The target is a pentapeptide repeat-containing protein from Microcystis.

Target sequence: AILSEADLSGANLRRANLIKAILIEAILIEADLRGADLRWANLSEADIENAIFIDATGITPEQKQDLIRRGAIFGDNSNDRSKVLV

Starting minibinder: SEHRRRLLRIFKELWIVFQAMPDDEELMDRLNEVANLANRLESPEQVEEVLEAAREAREFAEENFPEGVSEETRKRFFELANQAVDVLEEMLQ

All structures here are modeled, so every effect on binding is a prediction rather than a measurement.

## Candidate 1

The binder replacements L8Y, K12F, Q19Y and D23Y together give far lower predicted affinity. Originally, L8 and K12 on helix 1 rest against target I24, K12 pairs with target E5 and E25, Q19 hydrogen-bonds to the target backbone, and loop residue D23 pairs with target K20. The variant cannot be placed reliably. Added bulk and lost charges are plausible causes, but no single replacement can be blamed.

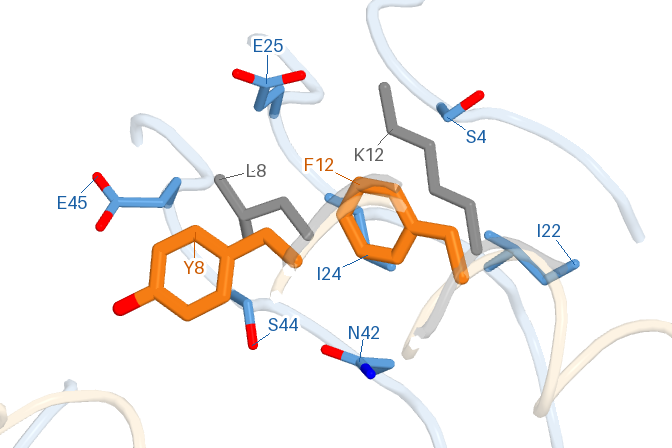
K12F and L8Y are overlaid on the earlier pose near target S4, I24, E25 and E45, with old side chains gray, new ones orange and target residues blue. The close-ups each come from a single predicted structure, whose polar contacts are dashed; the text follows the consensus of the predictions, so the two can differ.

## Candidate 2

R4F, on helix 1, leaves predicted affinity about the same. A salt bridge to target E45 becomes a packing contact, which suggests that this charge pair is dispensable. The starting sequence remains the working design.

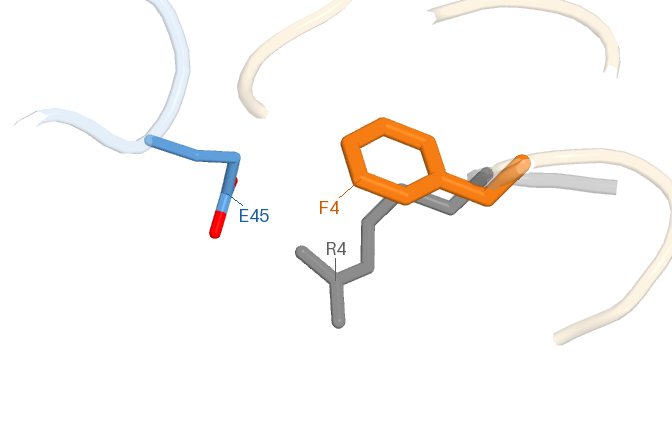
R4F is shown beside target E45.

## Candidate 3

Combining L8I, D23E, D29Q and A35R is predicted to destabilize the complex severely, and the set is dropped. No reliable bound arrangement emerges. On the binder's helix 2, D29 normally hydrogen-bonds to target W40, and A35 grazes target N42 and S44. Arginine may be too large for that spot, though the other replacements could contribute.

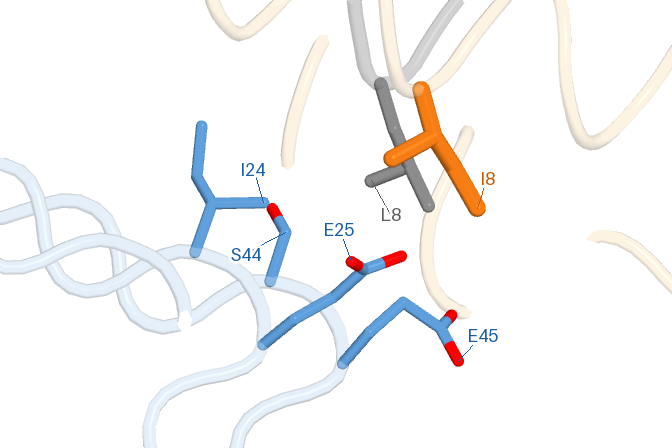
L8I appears with target I24, E25, S44 and E45.

## Candidate 4

With A35S alone, the predicted effect is positive. Serine adds a hydroxyl with little extra bulk and hydrogen-bonds to target N42, a likely reason it suits this polar patch. The gain comes even though binder Q19 loses its contacts with target A1 and I22. This becomes the working design.

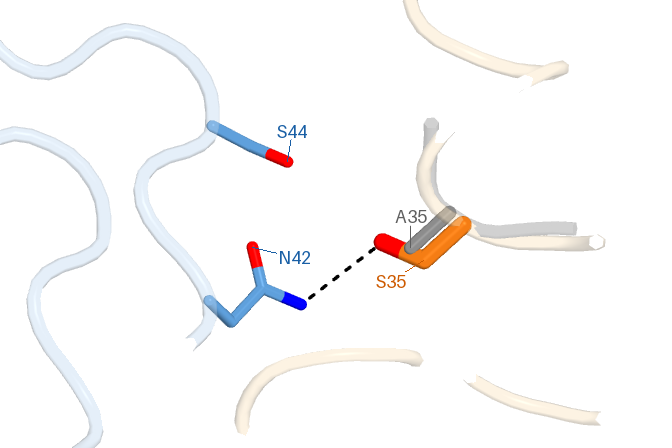
A35S is drawn next to target N42 and S44.

## Candidate 5

R5A, L8I, D23E and R40L come out level in the prediction and are not kept. Binder position 5 has no lasting target contact either way, and I8 rests against target E45 as leucine does. E23 loses the salt bridge to target K20, while L40, in a loop, removes a positive charge near target R69 and leans on target D66. Losses and gains may cancel. Tolerance of L8I and D23E here points toward D29Q or A35R as the trouble in candidate 3.

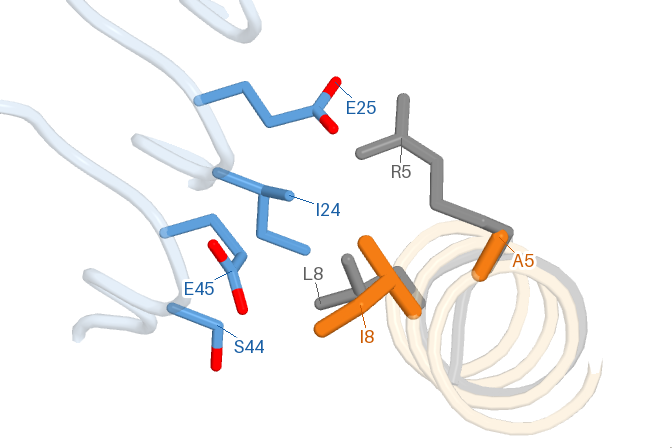
L8I and R5A are shown with target I24, E25, S44 and E45.

## Candidate 6

M28Y, on helix 2, is expected to reduce affinity sharply. The methionine lies against target K20 and W40, whereas the tyrosine variant has no dependable placement. A flexible side chain probably fits here in a way that a rigid ring cannot, and M28 stays.

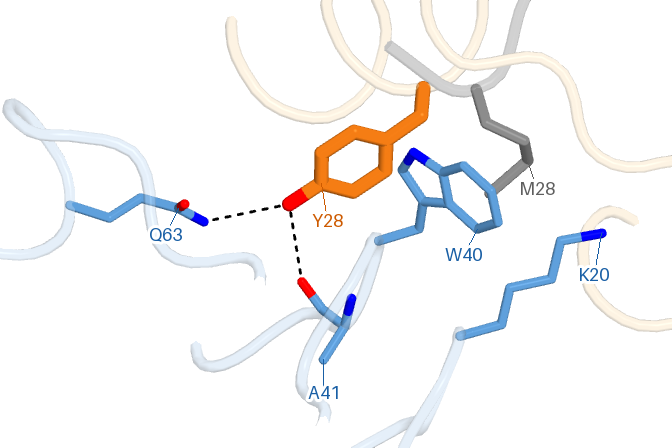
M28Y appears near target K20, W40, A41 and Q63.

## Candidate 7

For W15F, on helix 1, the predicted effect is strongly negative. Tryptophan both covers target I22 and N42 and hydrogen-bonds to the backbone of target W40. Phenylalanine is smaller and lacks the ring NH, which may explain why no convincing complex results. The working design keeps W15.

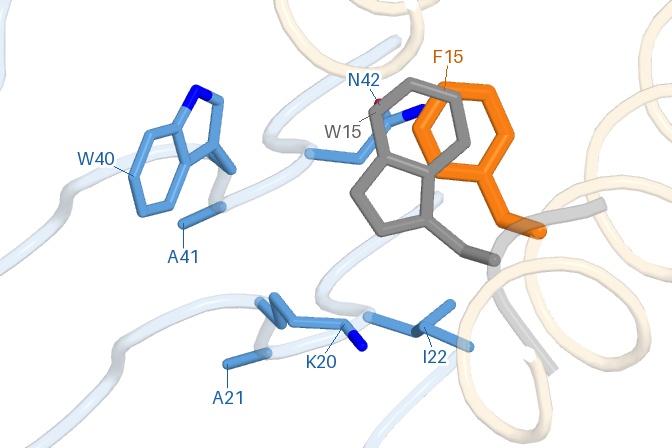
W15F is shown among target I22, W40 and N42.

## Candidate 8

R40Y makes no appreciable difference to predicted affinity. The tyrosine removes the like-charge approach to target R69 and both packs against and hydrogen-bonds to target D66 and R69. These attractive contacts do not explain the flat result, and the replacement is set aside.

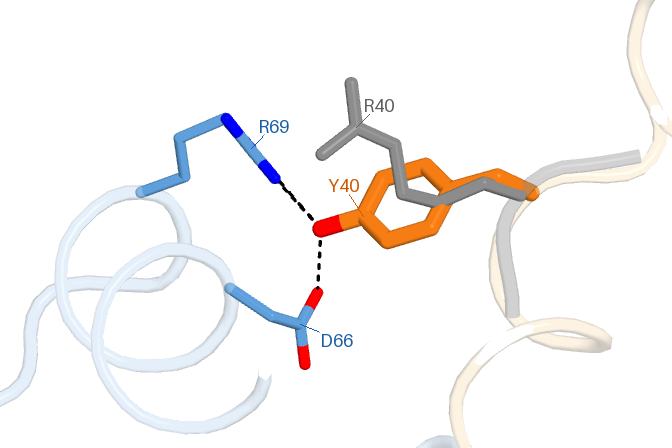
R40Y is drawn with target D66 and R69.

## Candidate 9

F18L, Q19N, E25R and N32Q together come out ahead in the prediction, and all enter the working design. On helix 1, L18 keeps its hydrogen bond to target K20, since that bond uses the binder's backbone. N19 retains a bond to the backbone of K20 and adds packing against that residue. On helix 2, R25 and Q32 still lie against target W40, and the longer glutamine reaches the backbone of target A41 with a hydrogen bond. The added contacts may help, but the credit belongs to the group.

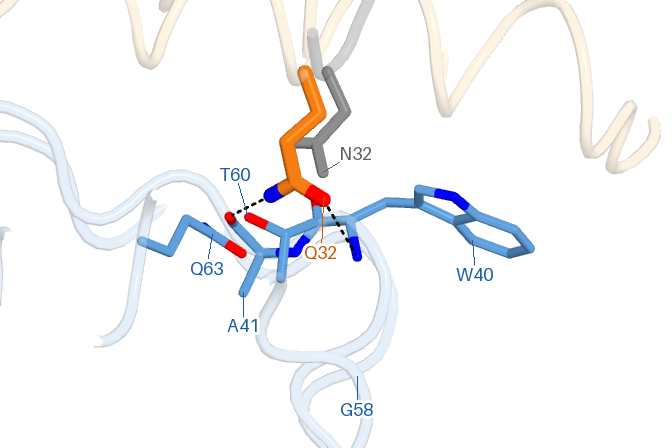
N32Q appears with target W40, A41, T60 and Q63.

## Candidate 10

The predicted effect of R4K is neutral. Lysine preserves the positive charge and the salt bridge to target E45, so little changes. R4 is retained.

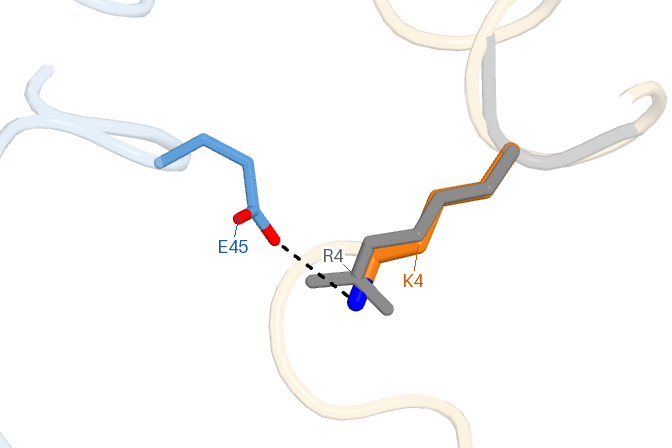
R4K is shown next to target E45.

## Candidate 11

Predicted affinity is lower with M28Q and Q32L, so neither is kept. Both new side chains still touch target W40, but leucine cannot make the hydrogen bond to target A41, and binder M21 loses its backbone bond to target K20. Polar glutamine at position 28 may also be a poorer partner than methionine for the target's indole ring.

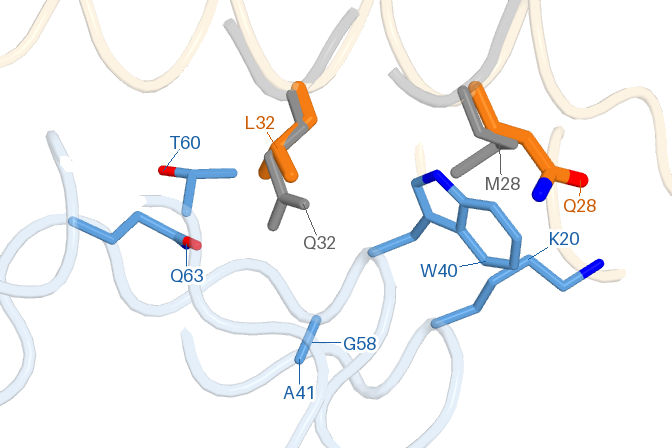
Q32L and M28Q are drawn near target K20, W40 and A41.

## Candidate 12

Q32S is expected to leave affinity roughly unchanged and is not adopted. The short serine only brushes target W40 and gives up the bond to target A41. That bond therefore seems optional, which makes M28Q the likelier liability in candidate 11, although leucine at position 32 could carry its own cost.

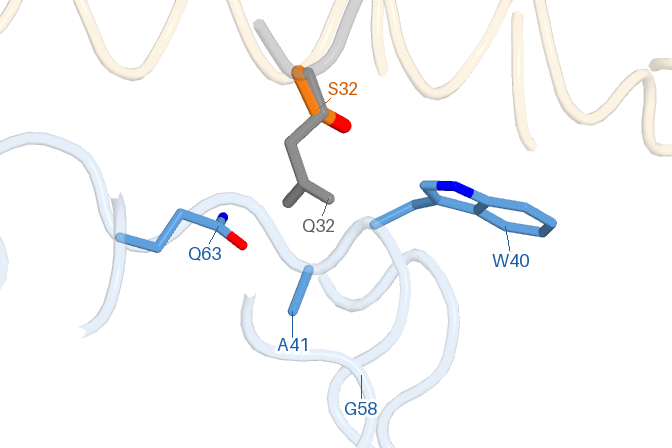
Q32S is shown with target W40, A41, G58 and Q63.

## Candidate 13

N82D and L88F, both on helix 4, are predicted to stabilize the complex and join the working design. Neither position holds a persistent contact with the target, before or after. Elsewhere, binder N39 gains a hydrogen bond and packing with target S44. An indirect effect through the binder's fold is possible, but the contacts do not establish a cause.

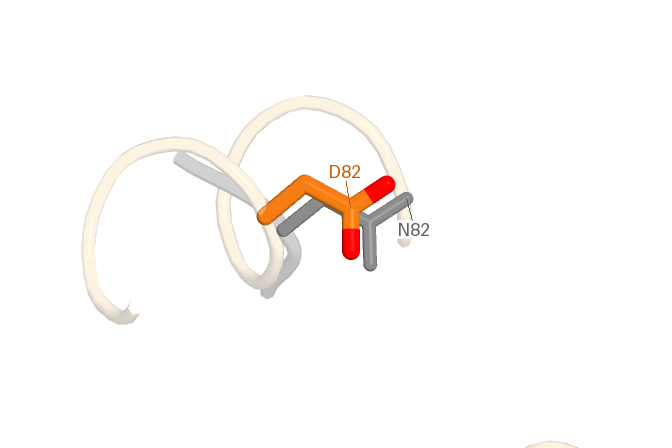
N82D is shown with no target residue close enough to draw.

## Candidate 14

L8R comes out behind in the prediction. Arginine forms salt bridges with target E25 and E45 but loses leucine's contact with target I24. The new charge pairs may not repay the lost hydrophobic packing and the cost of stripping water from charged groups. L8 stays.

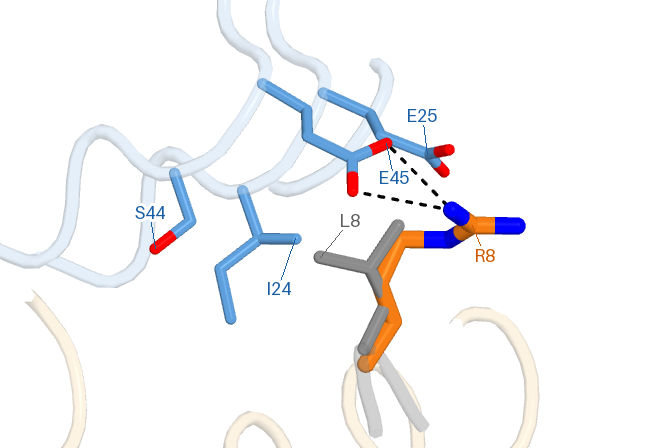
L8R appears beside target I24, E25, S44 and E45.

## Candidate 15

Together, R4N, Q32R, S35D and N39A give much lower predicted affinity and are discarded. In the working design, R4 pairs with target E45, Q32 contacts target W40 and A41, S35 hydrogen-bonds to target N42 and S44, and N39 also bonds to S44. The variant has no trustworthy pose, so disruption of this polar network is only a plausible explanation.

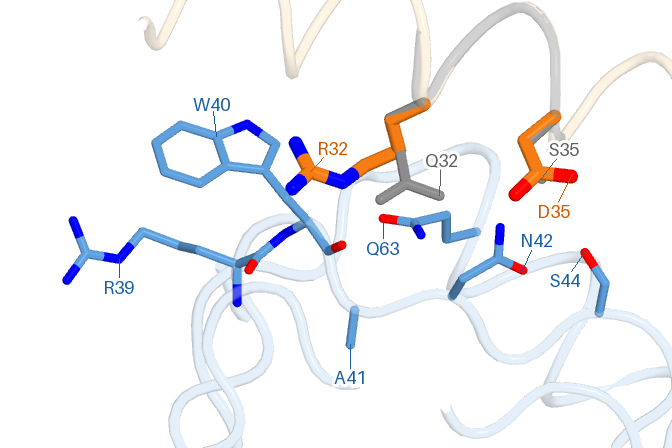
Q32R and S35D are overlaid on the earlier pose near target R39, W40, N42 and S44.

## Candidate 16

F11Q with R40M ties with the working design in the prediction and is not carried forward. On helix 1, F11 only skims target I24 and N42, whereas Q11 hydrogen-bonds to target N42 and S44. Binder S35 loses its own bond to N42, so this may simply exchange partners. M40 trades a salt bridge with target D66 for packing and removes the like charge near target R69.

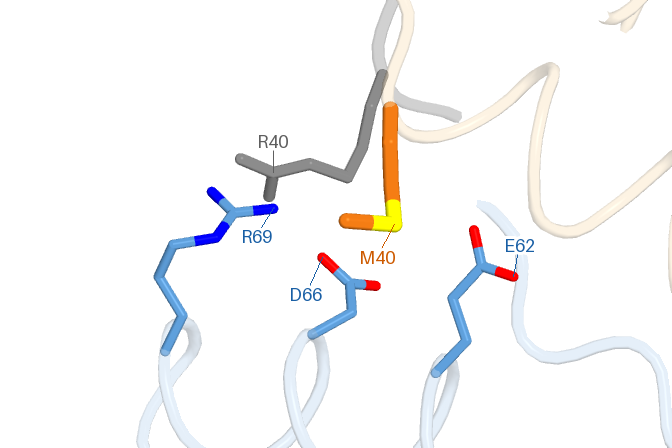
R40M is drawn with target E62, D66 and R69.

## The resulting design

The best design overall is candidate 13, with far higher predicted affinity than the start. It carries F18L, Q19N, E25R, N32Q, A35S, N82D and L88F.

Final sequence: SEHRRRLLRIFKELWIVLNAMPDDRELMDRLQEVSNLANRLESPEQVEEVLEAAREAREFAEENFPEGVSEETRKRFFELADQAVDVFEEMLQ

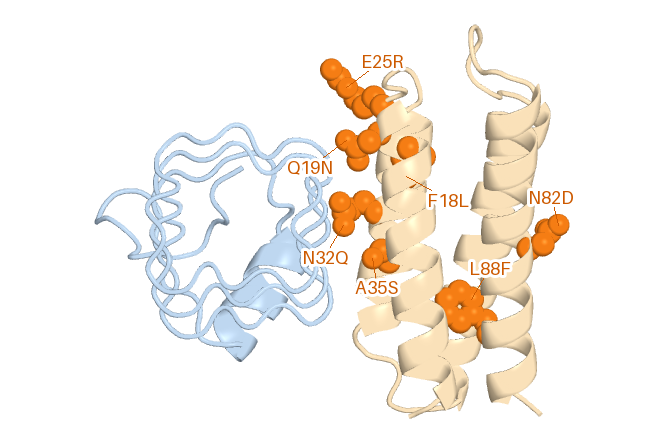
The final complex is shown with the target pale blue, the binder pale orange and the side chains that differ from the start as orange spheres.

## What the predictions favor

On the binder, the clearest preferences are tryptophan at position 15, which combines packing with a bond to the target backbone, and flexible, nonpolar methionine at 28, against target K20 and W40. Position 35 favors a small hydrogen-bonding residue, serine, facing target N42 and S44. Position 8 favors an aliphatic side chain near target I24.

Binder K12, N19, D23, D29 and N39 supply surrounding polar contacts, though none is tested alone. Positions 4, 32 and 40 tolerate some variety, and the helix 4 pair D82 and F88 is favored despite lacking steady target contacts.

The predictions argue against a smaller ring at binder position 15, a bulky aromatic at 28, arginine at 8 and, less certainly, a charged residue at 35. Extra salt bridges or hydrogen bonds do not reliably raise predicted affinity, so preserve the existing packing when adding them.